User: The target is bacterial beta-phosphoglucomutase.

Target sequence: MKNKLAIFDLDGTLFDTKQVNYQAYRDALGRYSIELSEEYFFSNCFGRYYKDFLSEIVKDTLLIEKVHLVKKNIYSKMLDKSKKNIHLFNFIEAIREDYYIAIVTTASRKNTMDILEYYGYETYFDMIVTAEDVINMKPYPDGFLYVMKRFNINAENTSIFEDSPIGIEAAKDTGAAVFTVNQF

Starting binder sequence: MITINFGDVEGMEEELDEVLDILDHDPTPDGIDLNLSDDDDDEDEDEEDREARYQLFAGAFKRIMELRPRKR

Co-folded model of the target and the binder:
């Protein structure tokens, strides 16, 4: 039984999904005649939970959910615009014999599995926590704590890999070791 | 703050030696940055050299985690 845990963020950590997410949201919003610039998305939206950033663009709650549903269905068609963090995956391979390996992401379960399946990693991780699994999104630590509780592994034996300010804030609140992943 | 950069094997060994020396003096760092970008296209890097780089990093990572304060 493993007694150490490594938790990884998805978007911007394991995969570069900026273009995948931008184009999926751009096209989804475009169906409702709402424009989304690349600059606005990368500066204000990427890495955030959809209800938080879409509410700043769209005031109608029902429309927000329609946009998100359309985006979820478009996402898999944009995956050729993603990039795998090869170095981080090779690092994971070097430690996984001794570590439980988990994902904690603000992405939907559908889109998380879409990209994992696209790269052949659908069964690679010991646990996958997505937006649907937690009440409070990053910057709250709920997802990380959920994984730690599930494996009964404390902060001293946990490492968290993140790229975003809100994700790093959440990770630091757990007391675990925090590794900031730079662009790849 | 400690930053670990992926590079060639010799560069990584030197950087990791410096990181471990720092940790001998202050074993409770606030955070660790990982720079994982490539400088160049590494299509010609053989599998043995690639494996050596990741084993060095994994070893340093495990050492860092051992040096954190253990609870009683």
């Amino acid at each position: 039984m493993k007694n150490k845990l490594a938790i990884f963020d998805l978007d911007g950590t394991l995969f570069d999904t900026k273009q995948v997410n931008y184009q999926a949201y751009r096209d989804a919003l475009g169906r409702y005649s709402i424009e989304l610039s690349e600059e606005y998305f990368f500066s204000n939206c990427f890495g955030r939970y959809y209800k938080d950033f879409l509410s700043e663009i769209v005031k109608d709650t029902l429309l927000i959910e329609k946009v998100h549903l359309v985006k979820k269905n478009i996402y898999s068609k944009m995956l050729d615009k993603s990039k795998k963090n090869i170095h981080l995956f090779n690092f994971i391979e070097a430690i996984r014999e001794d570590y439980y390996i988990a994902i904690v992401t603000t992405a939907s379960r559908k889109n998380t599995m879409d990209i994992l399946e696209y790269y052949g990693y659908e069964t690679y991780f010991d646990m996958i926590v997505t937006a649907e699994d937690v009440i409070n999104m990053k910057p709250y630590p709920d997802g990380f704590l959920y994984v730690m509780k599930r494996f009964n592994i404390n902060a001293e034996n946990t490492s968290i890999f993140e790229d975003s300010p809100i994700g790093i804030e959440a990770a630091k609140d757990t007391g675990a070791a925090v590794f900031t992943v730079n662009q790849f | 703050m400690i930053t670990i950069n992926f590079g060639d094997v010799e560069g990584m060994e030197e950087e990791l030696d410096e990181v471990l020396d720092i940790l001998d003096h202050d074993p409770t760092p606030d955070g660790i940055d990982l720079n994982l970008s490539d400088d160049d296209d590494d299509e010609d890097e053989d599998e043995e050299d690639r494996e050596a780089r990741y084993q060095l990093f994994a070893g340093a990572f495990k050492r860092i985690m051992e040096l954190r304060p253990r609870k009683r």

All structures and effects on binding here are a model's predictions, plausible at best and not measured.

What does F6W+F61E do to the binder?

Model: It ranks lower than the start, which remains the baseline. Neither has a reliable pose, so contacts cannot explain the difference.

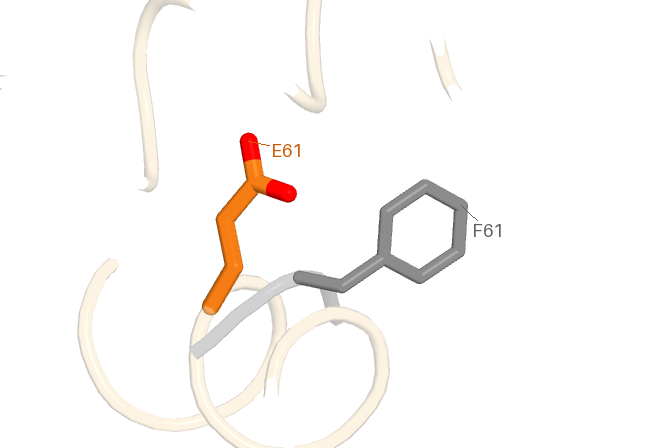
F61E, with the old binder overlaid on the new pose and no target residue near enough to draw; close-ups show old side chains gray, new ones orange and target residues blue. Each close-up shows one of several predicted models, with close polar atoms joined by dashes; the discussion ignores those that don't recur across predictions.

User: And Y54D+F61A?

Model: Predicted affinity is lower. Both mutations remove aromatic rings from helix 3, but the binder's placement is too uncertain to say why that matters.

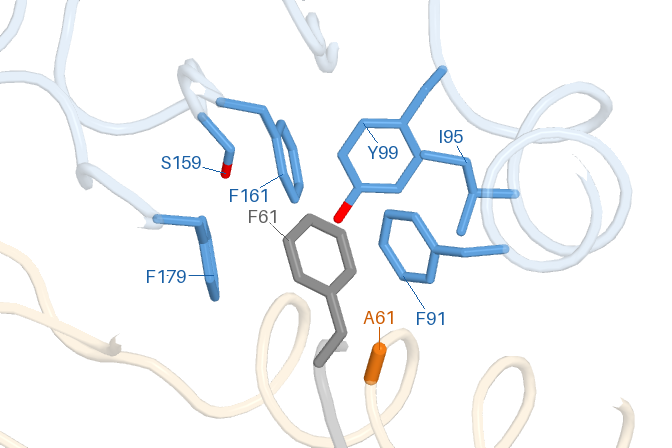
F61A with target F91, I95, Y99, S159, F161 and F179.

User: What about R53L+F61Y?

Model: This is a predicted loss, again without a dependable pose to interpret.

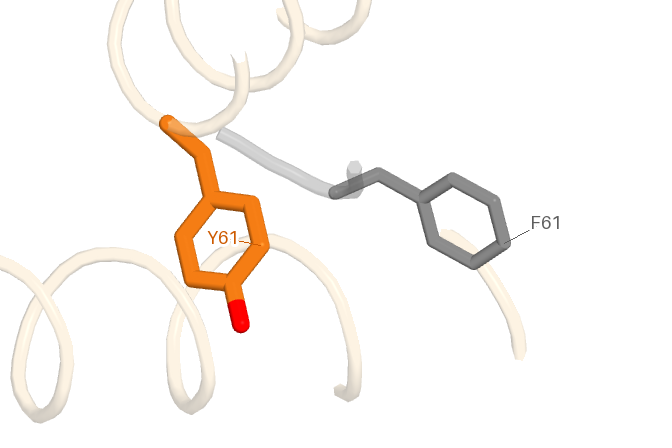
F61Y, with the old binder overlaid on the new pose and no target residue near enough to draw.

User: And F61Y within F6Q+R53D+F61Y?

Model: It also ranks lower, and the pose stays unresolved. Every variant so far replaces F61, though never alone, so its role is unclear.

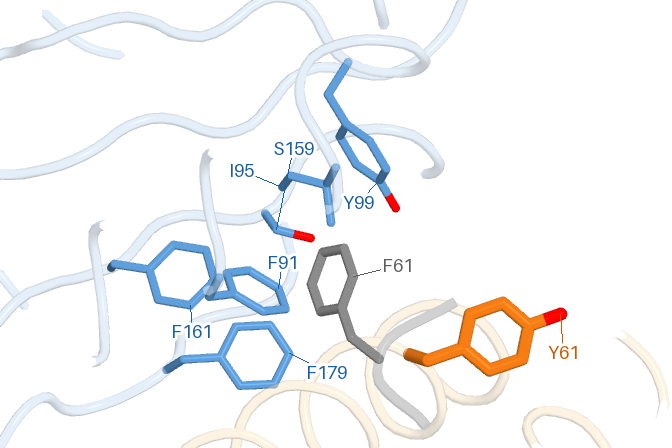
F61Y with target F91, I95, Y99, S159, F161 and F179.

User: How does D38T+A58I fare?

Model: It is predicted to bind better and becomes the baseline. A credible pose emerges, with loop residue T38 hydrogen-bonding to target H87 and I58 in helix 3 resting against target F91 and A94. Isoleucine may fill nonpolar space that alanine cannot, though either mutation could be responsible.

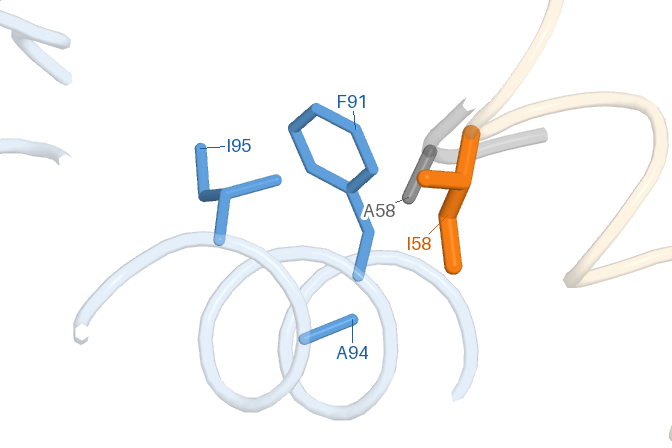
A58I with target F91, A94 and I95.

User: What happens with R68E+P69G?

Model: The predicted effect is negative, and the pose becomes uncertain. In the baseline, R68 hydrogen-bonds to the backbone of target G175 and lies against A177, while P69 grazes target E156. Glutamate may be repelled by E156, and glycine may loosen the end of helix 3.

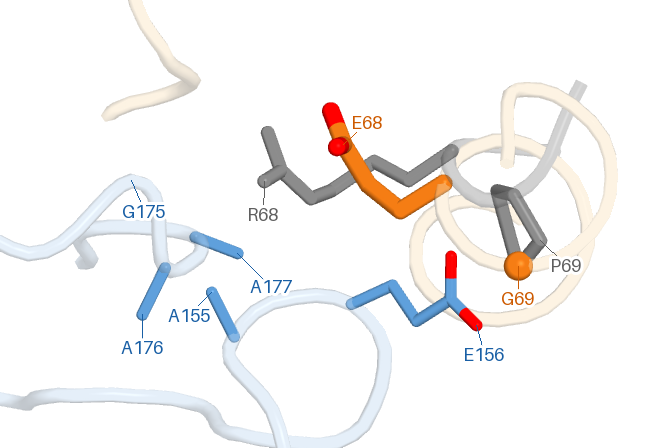
R68E+P69G with target A155, E156, G175, A176 and A177.

User: And D30Q+R68N?

Model: It ranks about the same, so the baseline stays. D30 only brushes target K172, whereas Q30 packs against K172 and V178 and hydrogen-bonds to the backbone of K172 and A176. N68 gives up arginine's contacts with target G175 and A177, so the changes may cancel.

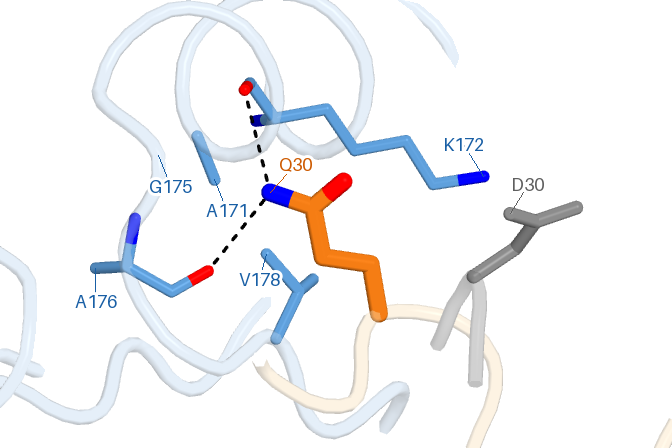
D30Q with target A171, K172, G175, A176 and V178.

User: What does D33T+P69A+R72Q do?

Model: It gives a predicted gain, and all three carry forward. In strand 2, D33 hardly reaches target T180, but T33 packs against it and forms a hydrogen bond. Threonine's branched side chain also suits strands. A69 remains peripheral, while Q72, unlike arginine, engages target N154 and E156. The credit cannot be divided.

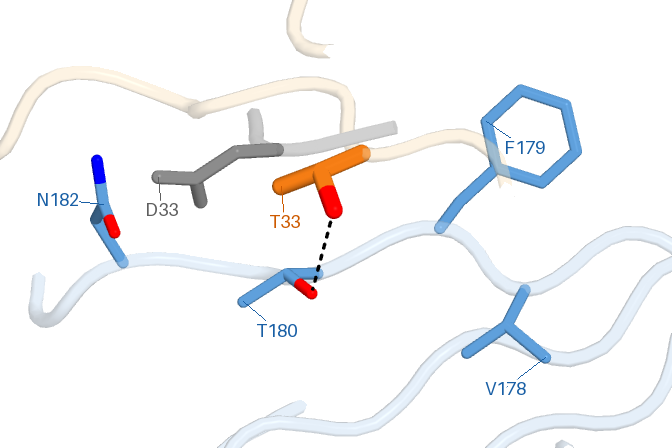
D33T with target V178, F179, T180 and N182.

User: How about D40E+D41E+F61H?

Model: Predicted affinity is essentially unchanged, and the baseline holds. F61 sits among target F91, I95, Y99, S159, F161 and F179. H61 keeps three of those neighbours' rings, F91, Y99 and F179, and hydrogen-bonds to S159, perhaps offsetting the lost packing. Neither new glutamate makes a lasting target contact.

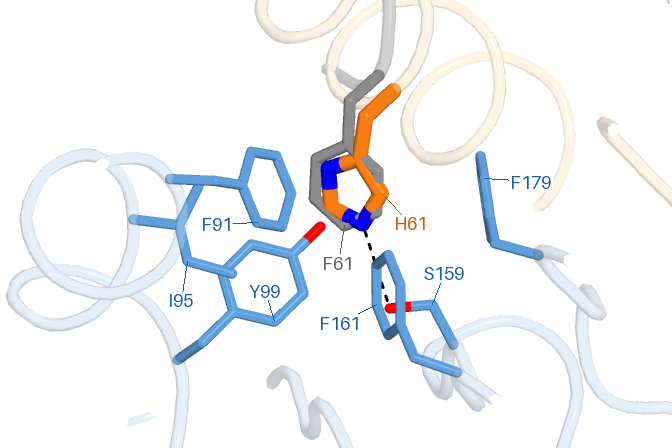
F61H with target F91, I95, Y99, S159, F161 and F179.

User: And I32V+S37P+Y54M+F61H?

Model: This ranks higher and is the new baseline. V32 keeps the backbone hydrogen bond to target V178, adds one to T180 and packs against F179, while binder L34 gains a backbone bond to target N182. P37 rests on target H87, and M54 reaches target F91 as well as tyrosine's partner N90. H61 behaves as in the previous variant, so the gain more likely reflects the longer strand pairing and added packing.

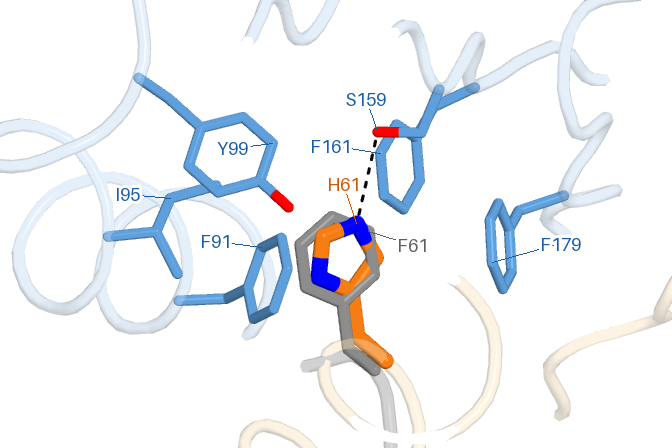
F61H with target F91, I95, Y99, S159, F161 and F179.

User: What about D42N+M65F?

Model: It is predicted to bind worse. N42 preserves aspartate's hydrogen bond to target H87. F65 keeps methionine's contacts with target N157, T158, S159 and A177 and adds target K4 and Y99. The contacts do not explain the loss, though a rigid ring may fit less comfortably than a flexible chain.

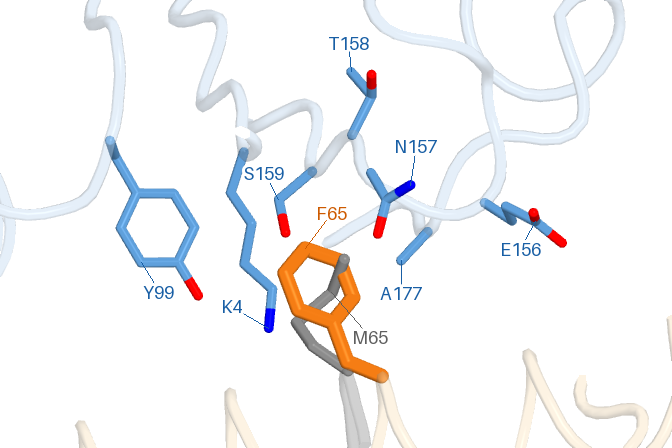
M65F with target K4, Y99, E156, N157, T158, S159 and A177.

User: And L34A+M54E+I64K?

Model: Predicted affinity is far lower, with no trustworthy pose left. In the baseline, L34 covers target F161 and F179, M54 covers N90 and F91, and I64 also meets F179. Shrinking one and charging the others probably strips away the nonpolar cover these rings need.

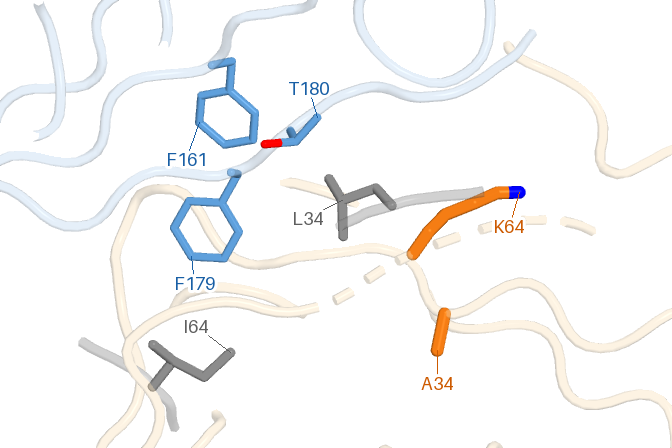
L34A+I64K, overlaid on the earlier design's pose, with target F161, F179 and T180.

User: How does D42E+R68H fare?

Model: The predicted effect is positive, so both join the baseline. The longer E42 keeps the hydrogen bond to target H87 and also packs against it. H68 retains arginine's contacts, adds hydrogen bonds to the backbone of target A155 and A177, and lies against E156 and A176. A closer fit at either site could explain the gain.

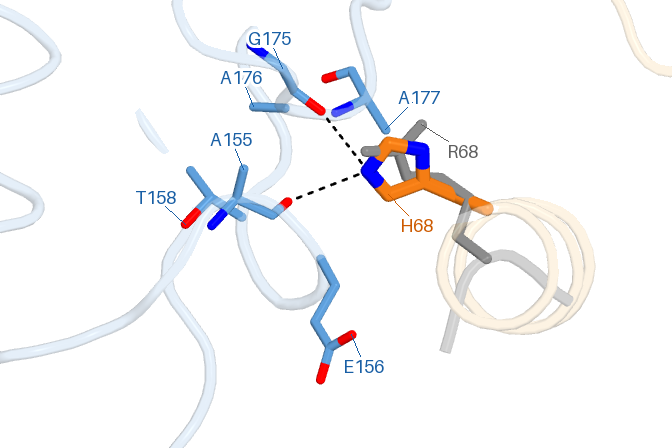
R68H with target A155, E156, T158, G175, A176 and A177.

User: What about L36F+D41E+F57M+Q72K?

Model: It ranks level with the baseline and is not kept. F36 retains leucine's contacts and adds target V181, M57 meets target F91 as phenylalanine does, and E41 stays marginal. K72 loses the hydrogen bond to target G175, and binder D30 loses its salt bridge to target K172. The hydrophobic swaps seem tolerated.

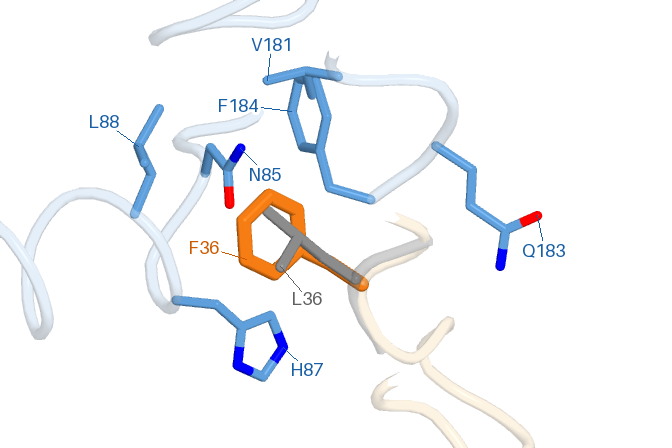
L36F with target N85, H87, L88, V181, Q183 and F184.

User: And T33Y+L36W+F57Y?

Model: That is a predicted loss. Y33 still contacts target T180 and N182, but W36 loses leucine's packing on target F184 and its backbone bonds to Q183. Y57 only skims target F91, and binder L34 leaves target F161. The extra bulk may push the strand out of place.

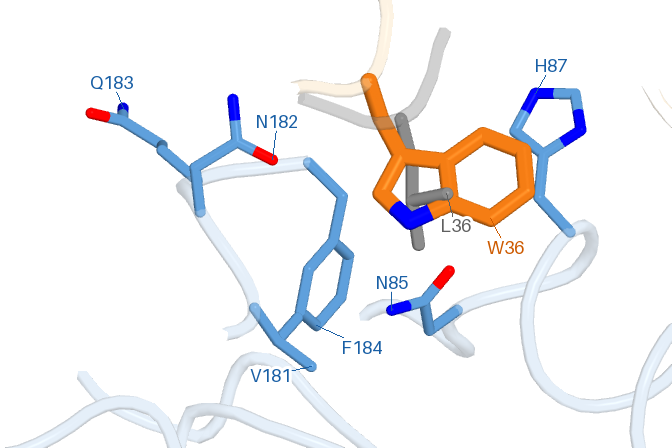
L36W with target N85, H87, V181, N182, Q183 and F184.

User: What does I58F+H68E do?

Model: It ranks far lower. F58 adds target I95 to the A94 contact, but may crowd that helix. E68 keeps only the packing on target A177, losing histidine's hydrogen bonds. Both variants with E68 rank lower, consistent with a negative charge being unwelcome near target E156 and backbone carbonyls, though neither isolates it.

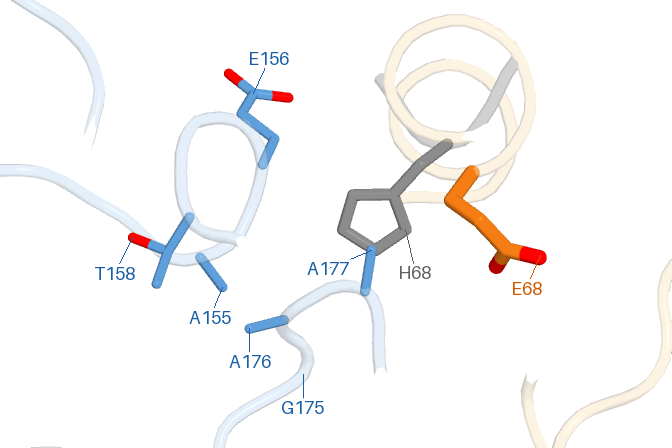
H68E with target A155, E156, T158, G175, A176 and A177.

User: And I58L+H68I?

Model: Predicted affinity is higher, and this becomes the baseline. L58 packs against target F91 as well as A94, and binder D30 gains a backbone bond to target V178. Like glutamate, I68 keeps only target A177, so histidine's hydrogen bonds appear dispensable. An uncharged, nonpolar side chain may suit that spot, or leucine may supply the gain.

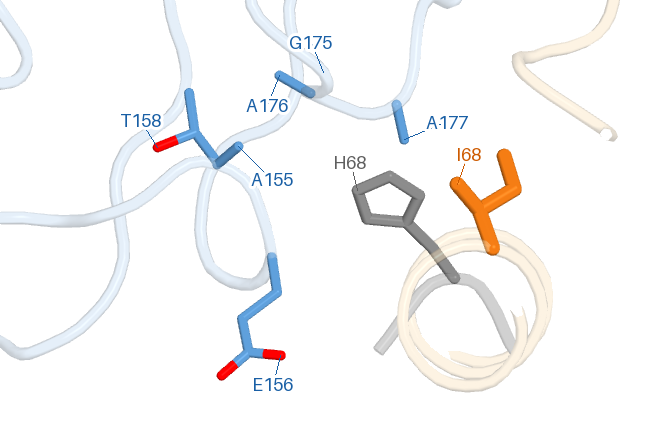
H68I with target A155, E156, T158, G175, A176 and A177.

User: How about N35L+F57H?

Model: It is predicted to bind much worse. L35 packs against target N182 and Q183 but cannot make asparagine's hydrogen bond to N182. H57 still touches target F91 and hydrogen-bonds to H87, while binder E42 loses its own bond to H87. Disturbed polar pairings, or a more polar ring beside F91, may be the cost.

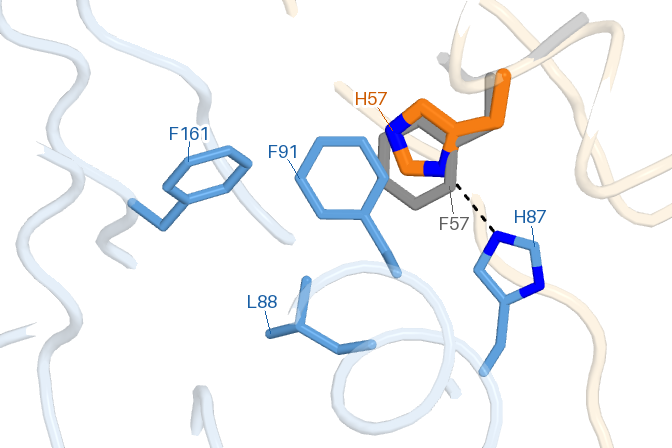
F57H with target H87, L88, F91 and F161.

User: Which design ranks best overall?

Model: The one reached with I58L+H68I, which ranks far above the start and has a confidently predicted interface. Relative to the start, it carries I32V+D33T+S37P+D38T+D42E+Y54M+A58L+F61H+R68I+P69A+R72Q.

Final sequence: MITINFGDVEGMEEELDEVLDILDHDPTPDGVTLNLPTDDDEEDEDEEDREARMQLFLGAHKRIMELIARKQ

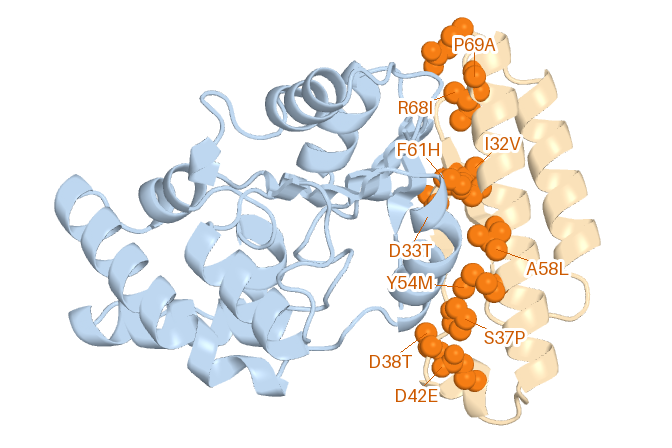
The final complex, with the target pale blue, the binder pale orange and side chains that differ from the start as orange spheres.

User: What does this target want from a binder?

Model: The predictions favor a strand and a helix working together. Binder residues 30 to 36 pair through the backbone with the target between V178 and Q183. Favored there are compact V32 and T33, hydrophobic L34 against target F161 and F179, polar N35 beside target N182, and leucine or phenylalanine at 36.

Helix 3 covers the patch around target F91, A94, Y99 and F179 with nonpolar M54, F57, L58, I64 and M65. Position 61 takes phenylalanine or histidine, the latter bonding to target S159, and 68 does well with isoleucine or histidine. At the rim, binder D30, D39 and E42 pair with target K172, K83 and H87, respectively.

The predictions disfavor variants with charge at 54 or 64, glutamate at 68, alanine at 34, leucine at 35, polar rings at 57, or larger rings at 33, 36, 58 and 65. These mutations all come in combinations, so each individual preference remains an inference.